The target is the carboxypeptidase regulatory-like domain-containing protein from Advenella.

Target sequence: MNTQFSIRHIQTFLATSALALGLTIGCASTVFAQVQPQSYESIQYITGGIGNAEQNEMKSAEKDYNLHMTFSAVKDQAFLSDVAVQIVDKDNKKIFDAANTGPYLNVKLPDGKYELTATYKGETRKHAFTLAKGKTEKSVLRWPTE

Starting binder sequence: EDTFYFTIPKNTNMSIQVDEEGLFVKLFIDDDDNLVLEFSDGTVFKFDLKENLGKTLTVKHKGYEFEVYIGEDEIKLTIRKLEQ

Here is the predicted structure of the unmutated complex.
């Protein structure tokens, strides 16, 4: 008859219950309907304007940016999206690049001379402008299609 | 169908592509307080802001009419293609 109870070695566990609770039912967020401030390096911008709500948001945001671009068709004045934009400074240095902009694009730039290149469906428009203290540049670029 | 309407704050330089061929009009206030309409073909029109406050001015260029109202805080531009 060998009855031995050994209650030695109770090891204390440091339980870092790290988790549990990162269990997320990862439902996709539905915030795609609103325009949001973005940046290219240190350059702040905002783009959008599909539908009345976004148009109002883009208009309300204009005060925070000194370059305001609008992209439209010549025919029927339709607003255009998926416009690729690059901006170079006076030294031909690319300081801004955004692949899918429009119908509105607002950019905050330092004072200086710039050239914007906008491409819609493979067709390019170039626009040179100067930003001076206290001035805003508002520009409308247009494509003949469709 | 070819009528465009713009409202331009006085601290804003406006550049508008008018036609498919790349005619631009630039609107700005110069250092002498003139409203300037400068076309990419080199044509320029100038209007004294104080003398024309509250008035509507009209110029015609390259088959378009440019109607400009000079308000206290903003300029209203109407661009209309003229029939031939």
């Amino acid at each position: 008859m060998n009855t031995q109870f050994s209650i030695r070695h109770i090891q204390t566990f440091l339980a870092t219950s790290a988790l549990a609770l990162g269990l997320t039912i990862g439902c996709a967020s539905t915030v795609f309907a609103q325009v949001q401030p973005q940046s290219y390096e240190s350059i702040q911008y905002i783009t959008g304007g599909i539908g009345n709500a976004e148009q109002n948001e883009m208009k309300s945001a204009e005060k925070d940016y000194n370059l305001h671009m609008t992209f439209s068709a010549v025919k029927d004045q339709a607003f255009l999206s998926d416009v690729a934009v690059q901006i170079v400074d006076k030294d031909n240095k690319k300081i801004f690049d955004a692949a899918n902009t429009g119908p509105y694009l607002n950019v905050k730039l330092p004072d200086g001379k710039y050239e914007l290149t906008a491409t819609y469906k493979g067709e390019t428009r170039k626009h040179a402008f100067t930003l001076a203290k206290g001035k805003t540049e508002k520009s409308v670029l247009r494509w003949p299609t469709e | 169908e070819d009528t465009f309407y713009f409202t331009i704050p006085k601290n804003t330089n406006m550049s508008i592509q008018v036609d498919e061929e790349g005619l631009f009009v630039k609107l700005f206030i110069d250092d002498d307080d003139n409203l300037v309409l400068e076309f990419s073909d080199g044509t320029v029109f100038k209007f004294d802001l104080k003398e024309n406050l509250g008035k509507t001015l009209t110029v015609k260029h390259k088959g378009y009419e440019f109607e400009v109202y000079i308000g206290e805080d903003e300029i209203k531009l109407t661009i209309r293609k003229l029939e031939q």

All structures and binding effects here are computed estimates that only experiments could confirm.

Problem: What does the binder swap p.Gln17Glu do to the predicted strength of the complex?

Solution: It weakens it, so the starting design remains the parent, the best design so far. Binder Gln17 pairs its backbone with target Val140, and both packs against and hydrogen-bonds to target Arg142. With glutamate, no reliable bound arrangement emerges. Glutamine's amide can donate a hydrogen bond to the backbone of Arg142 and a carboxylate cannot, which may explain the loss.

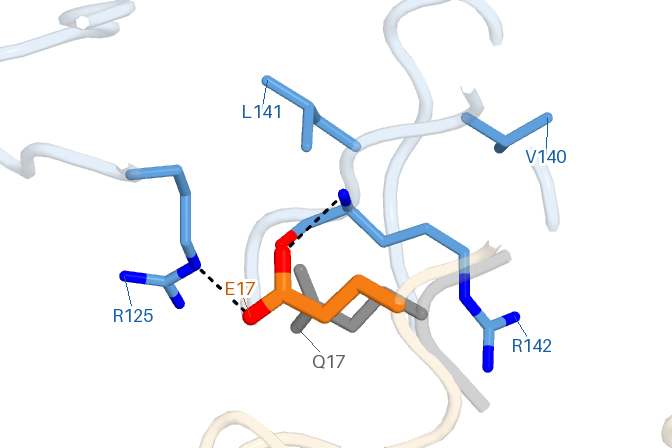
The p.Gln17Glu swap near target Arg125, Val140, Leu141 and Arg142, with the old side chain gray, the new one orange and target residues blue. In every panel, a dashed line is a polar contact in that particular model; the text follows the consensus of the predictions, so the two can differ.

Problem: Does p.Thr12Val hurt the binder's predicted binding?

Solution: Yes, it hurts, and the parent stays. Thr12, in the binder's second strand, rests on target Thr136, whereas valine rests on target Lys138. The side chains are similar in shape, so threonine's hydroxyl may matter.

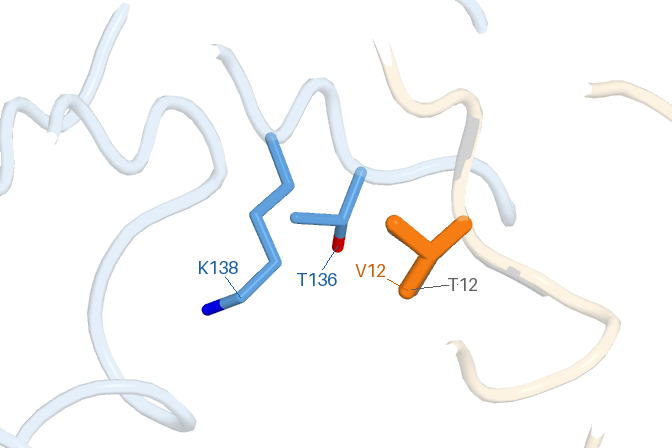
The p.Thr12Val swap beside target Thr136 and Lys138.

Problem: Characterise the effect of p.Lys10Leu on binding to the target.

Solution: Neutral: predicted binding is essentially unaltered, and the swap is not kept. Lys10 sits in a binder loop with no lasting target contact, and leucine only grazes target Lys135. A greasy side chain seems to find little to bury here.

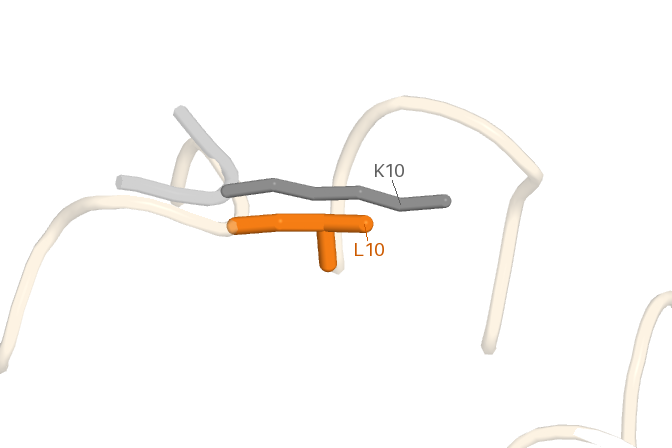
The p.Lys10Leu swap, with no target residue near enough to draw.

Problem: I'm worried p.Ser15Thr might wreck binding. Should I be?

Solution: No, it is predicted to leave binding alone, and the parent stands. Ser15, in the binder's second strand, pairs its backbone with target Lys138 and Val140 and hydrogen-bonds to target Glu137. Threonine preserves all this while packing on target His127 in place of Ser139, apparently an even trade.

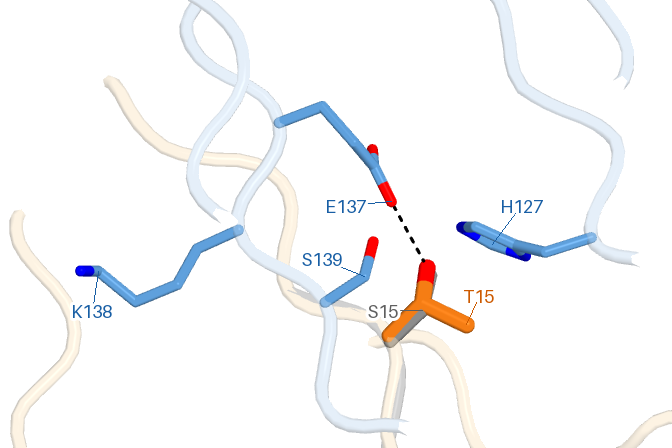
The p.Ser15Thr swap among target His127, Glu137, Lys138 and Ser139.

Problem: We are deciding which designs to keep, so may I ask whether the p.Lys26Glu variant should bind worse than the parent?

Solution: No, it should bind about the same by prediction, and it is set aside. Lys26, in the binder's third strand, brushes target Ala128, while glutamate brushes target His127. The hydrogen bond from binder Ser15 to target Glu137 disappears, suggesting that neither this bond nor the charge at position 26 matters much.

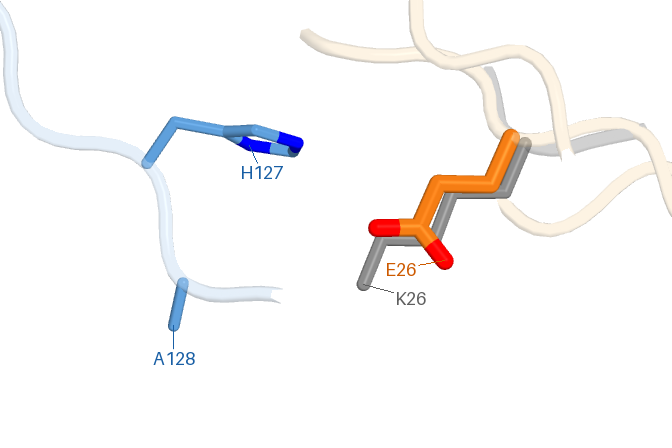
The p.Lys26Glu swap near target His127 and Ala128.

Problem: I'd be much obliged if you could tell me whether p.Thr12Asn improves this binder's affinity.

Solution: No, predicted affinity drops, and the parent stays. Binder Thr12 packs on target Thr136, but the asparagine variant cannot be placed on the target with confidence. Valine offers branching and asparagine offers polarity, so the site may need threonine's combination of both.

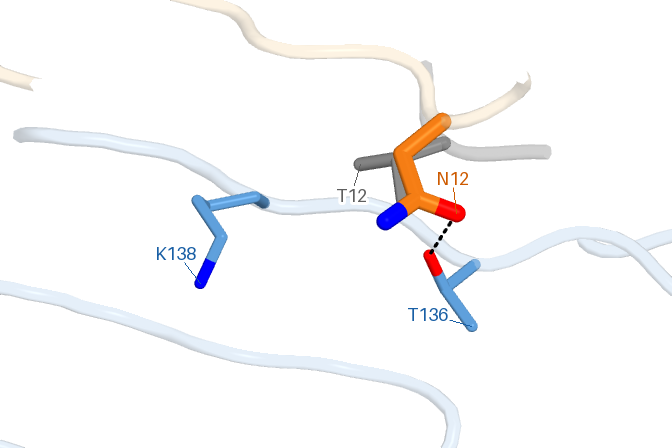
The p.Thr12Asn swap beside target Thr136 and Lys138.

Problem: What does p.Glu20Asp do to the strength of the complex?

Solution: Nothing notable is predicted, so the parent keeps its glutamate. Either acid in this binder loop lies against target Val74 and Pro144, and the variant adds packing between binder Thr12 and target Lys138. A shorter side chain with the same charge appears to serve equally well.

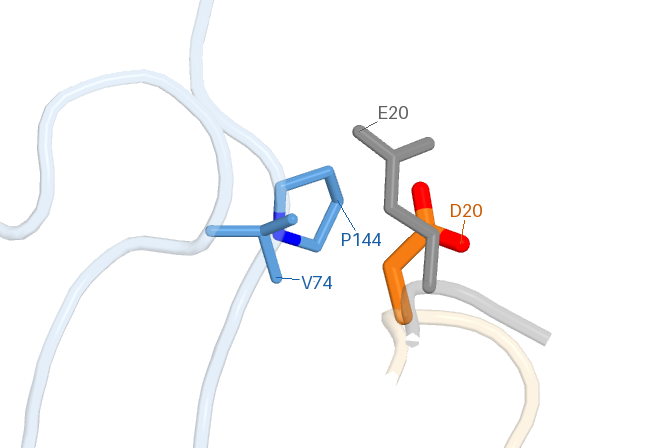
The p.Glu20Asp swap next to target Val74 and Pro144.

Problem: Does p.Met14Ala hurt binding?

Solution: No, computed binding is essentially unchanged, and the swap is not adopted. Met14, in the binder's second strand, packs on target Lys138, while alanine only skims target Glu137 and Lys138. Methionine's contact therefore seems dispensable.

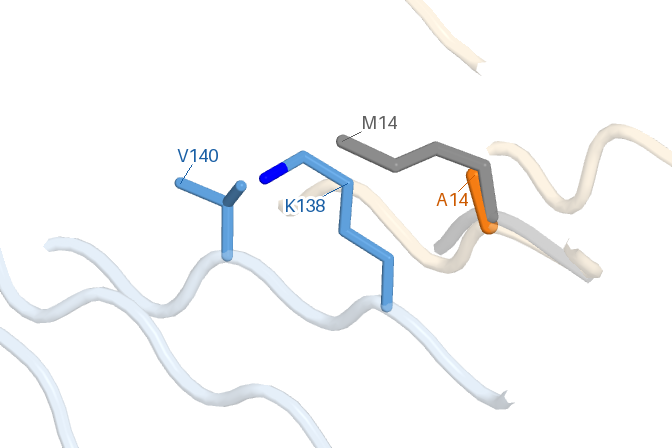
The p.Met14Ala swap near target Lys138 and Val140.

Problem: Characterise the effect of p.Asn11Asp on binding.

Solution: Neutral: predicted binding holds, and the parent is retained. Binder loop residue Asn11 meets target Thr136 through a hydrogen bond between their backbones. Aspartate, similar in size and also polar, keeps that bond, which probably explains the tie.

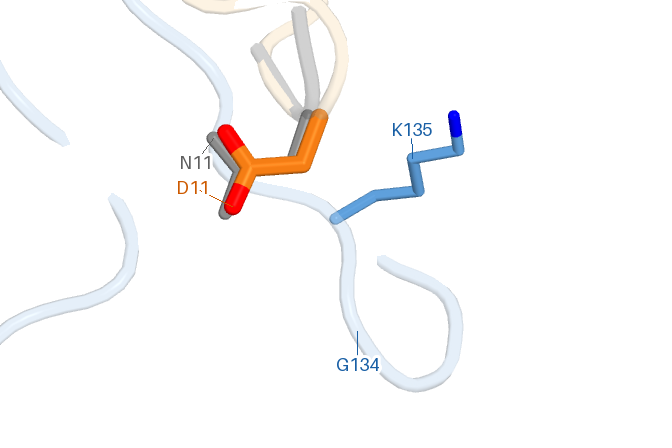
The p.Asn11Asp swap near target Gly134 and Lys135.

Problem: I'm worried p.Ser15Tyr might wreck binding. Should I be?

Solution: No, it is predicted to enhance binding greatly, and this variant becomes the parent. Binder Tyr15 keeps the backbone pairing with target Lys138 and Val140, gives up serine's contacts with target Glu137 and Ser139, and packs on target His127 and Leu141. The broad ring plausibly covers a surface that serine and threonine are too small to span. Elsewhere, binder Asn11 gains a hydrogen bond to the backbone of target Gly134. Binder Gln17 now packs on target Arg125 and Leu141, while binder Phe24 leaves Leu141.

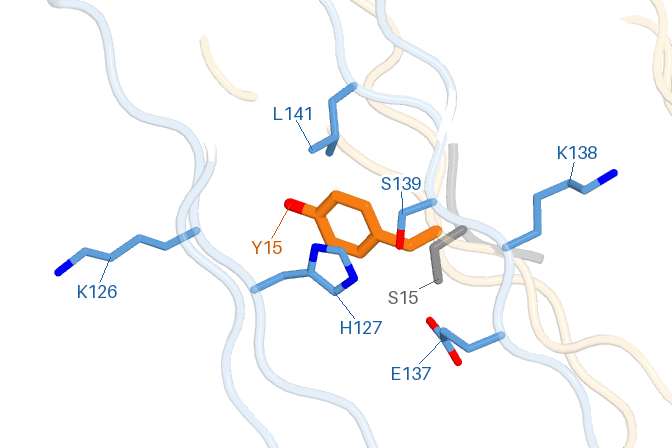
The p.Ser15Tyr swap among target Lys126, His127, Glu137, Lys138, Ser139 and Leu141.

Problem: May I ask whether the p.Thr12His variant should bind worse than the new parent?

Solution: Yes, far worse by prediction, so it is dropped. Binder Thr12 sits against target Thr136, and with histidine there is no dependable model of the complex. The ring may be too bulky, and like valine and asparagine it lacks threonine's pairing of a branch with a hydroxyl.

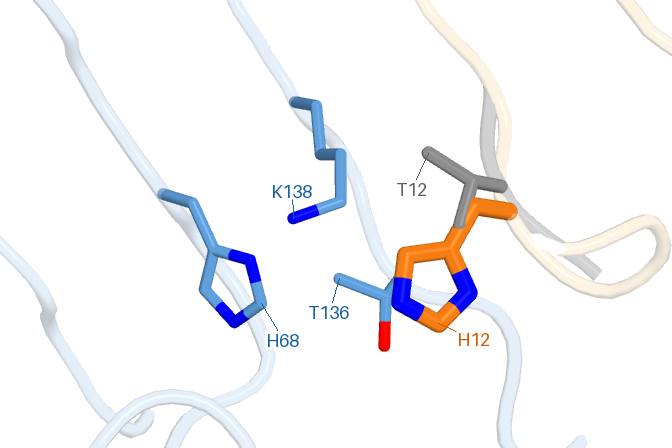
The p.Thr12His swap near target His68, Thr136 and Lys138.

Problem: Could you kindly tell me whether p.Glu20Val improves affinity?

Solution: No, predicted affinity drops sharply, and the parent stays. Binder Glu20 lies by target Val74 and Pro144, yet valine yields no convincing bound arrangement despite these nonpolar neighbours. Since aspartate is tolerated in the earlier parent, this loop may need an acidic or polar residue, or may accommodate valine's branching poorly.

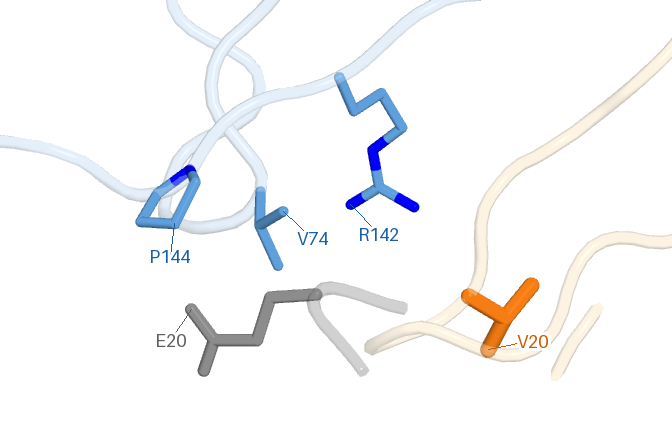
The p.Glu20Val variant laid onto the earlier design's pose, near target Val74, Arg142 and Pro144.

Problem: What does p.Asn13Ile do to the strength of the complex?

Solution: It is predicted to weaken it greatly and is not kept. Isoleucine retains binder Asn13's backbone pairing with target Thr136 and Lys138, and binder Thr12 gains packing on Lys138. However, binder Asn11 loses its bond to target Gly134, and binder Gln17 comes away from target Arg125 and Leu141. A branched, greasy residue in these polar surroundings may shift how the strand sits.

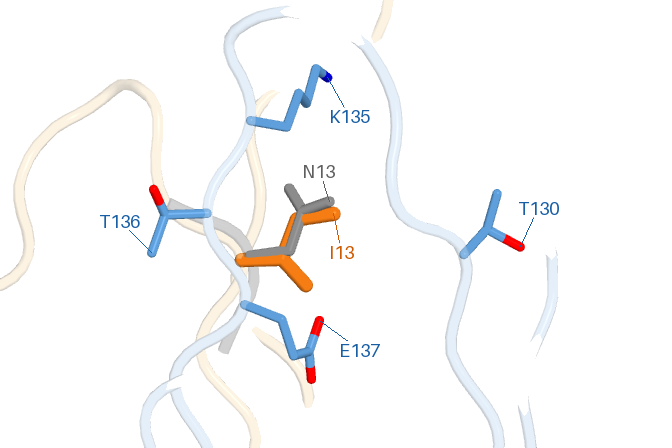
The p.Asn13Ile swap among target Thr130, Lys135, Thr136 and Glu137.

Problem: Does p.Asp19Asn hurt binding?

Solution: Yes, it hurts predicted binding, so the parent stands. Asp19, in a binder loop, lightly touches target Val74 and Arg142. Asparagine makes no lasting contact, and binder Gln17 stops packing on target Arg125. The negative charge may help through attraction to the nearby arginine, although no salt bridge is seen.

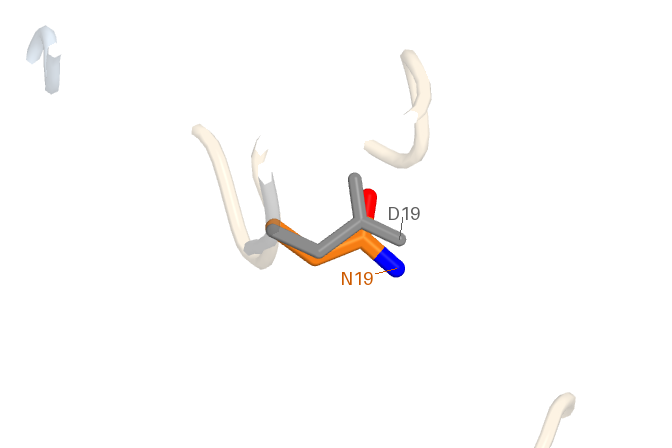
The p.Asp19Asn swap, with no target residue near enough to draw.

Problem: Characterise the effect of p.Val18Ala on binding.

Solution: Unfavourable: predicted binding suffers, and valine stays. Either residue in this binder loop hydrogen-bonds through its backbone to target Arg142, so the contacts do not explain the loss. Valine may help hold the loop in shape.

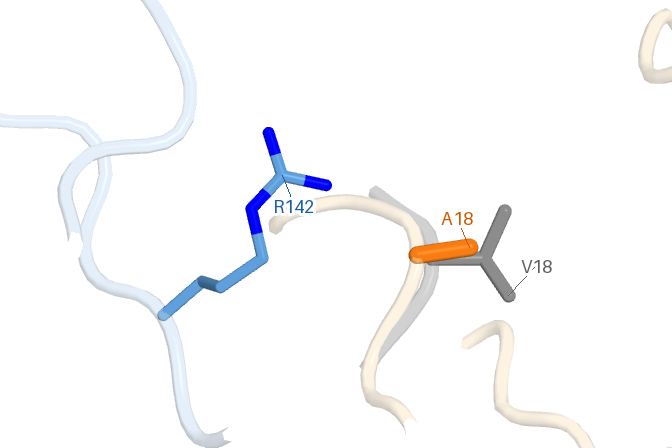
The p.Val18Ala swap beside target Arg142.

Problem: I'm worried p.Phe4Leu might wreck binding. Should I be?

Solution: No, it is predicted to enhance binding, and the variant becomes the parent, carrying Tyr15 with it. Leucine, in the binder's first strand, packs on target Gln77 and Arg142 just as phenylalanine does. The backbone of binder Glu1 also gains a hydrogen bond to Gln77. The smaller side chain may let this end of the binder settle more snugly.

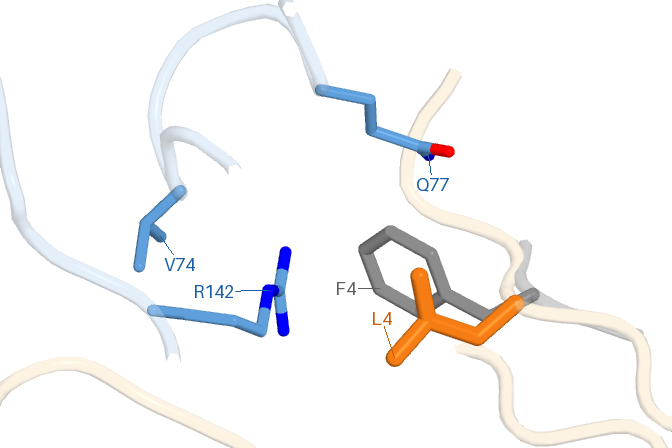
The p.Phe4Leu swap near target Val74, Gln77 and Arg142.

Problem: May I ask whether the p.Phe6Leu variant should bind worse than this parent?

Solution: Yes, it is expected to bind far worse, and it is discarded. Both side chains pack on target Val140 from the binder's first strand, but in the variant binder Leu4 loses its contact with target Arg142. The larger ring may be needed to fill the space over Val140 and keep the strand in position.

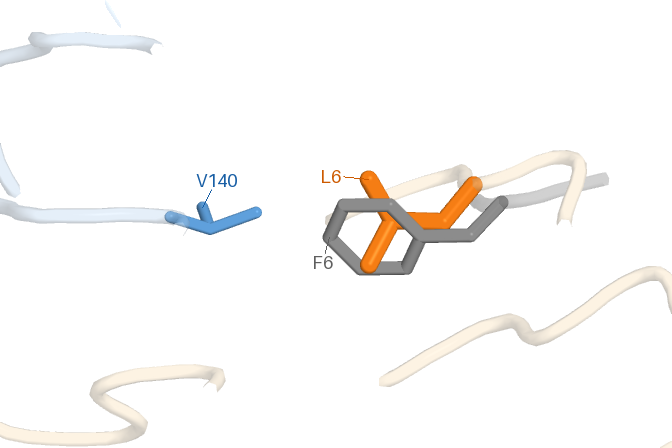
The p.Phe6Leu swap against target Val140.

Problem: I'd be much obliged if you could tell me whether p.Asn11Phe improves affinity.

Solution: No, predicted affinity falls steeply, and the parent stays. Phenylalanine keeps binder Asn11's backbone bond to target Thr136 but cannot make its side-chain hydrogen bond to target Gly134. Binder Glu1 also loses its bond to target Gln77, and new packing of binder Thr12 on target Lys138 and binder Tyr15 on target Ser139 does not compensate. Given aspartate's earlier neutral result, this loop seems to suit a small polar residue.

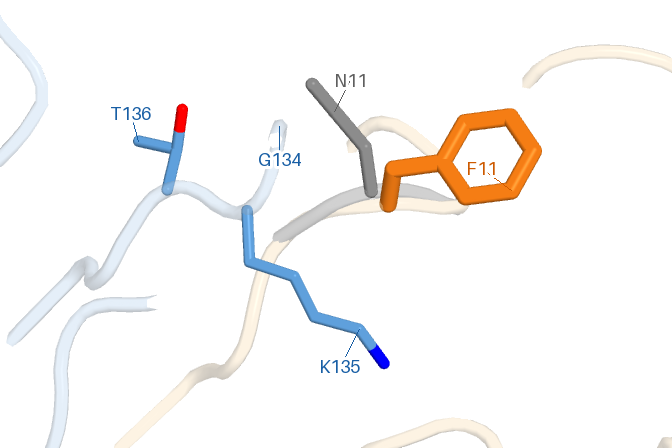
The p.Asn11Phe swap near target Gly134, Lys135 and Thr136.

The best design overall is p.Phe4Leu/p.Ser15Tyr, which has a confidently modelled interface and is predicted to bind far better than the starting design.

Final binder sequence: EDTLYFTIPKNTNMYIQVDEEGLFVKLFIDDDDNLVLEFSDGTVFKFDLKENLGKTLTVKHKGYEFEVYIGEDEIKLTIRKLEQ

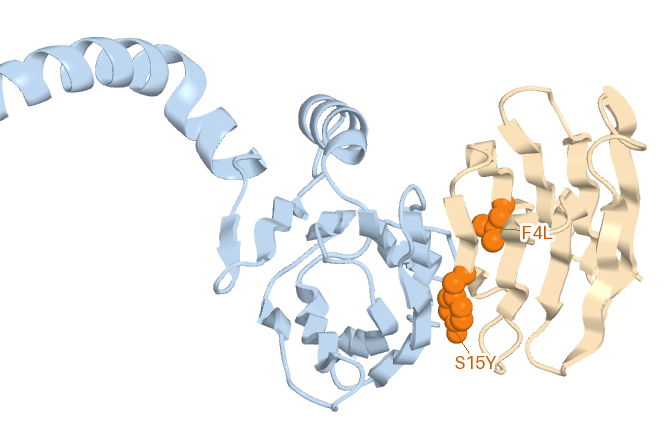
The final complex, with the target pale blue, the binder pale orange and the side chains changed from the start shown as orange spheres.

Problem: What does this target want from a binder?

Solution: The predictions favour a binder that pairs backbone to backbone with target Thr136, Lys138 and Val140, using binder positions 11, 13, 15 and 17. Along this stretch they favour a small polar residue at 11, threonine at 12 and asparagine at 13. Tyrosine at 15 covers target His127 and Leu141, and glutamine at 17 engages target Arg142. In the following binder loop they favour valine at 18, aspartate at 19 and an acid at 20. In the binder's first strand, leucine at 4 suits target Gln77 and Arg142, while phenylalanine at 6 suits target Val140.

Binder positions 10, 14 and 26 tolerate the swaps tried. The predictions argue against greasy residues at binder positions 11, 13 and 20, replacing Thr12, charging position 17, neutralising position 19, and shrinking the side chains at 6 and 18.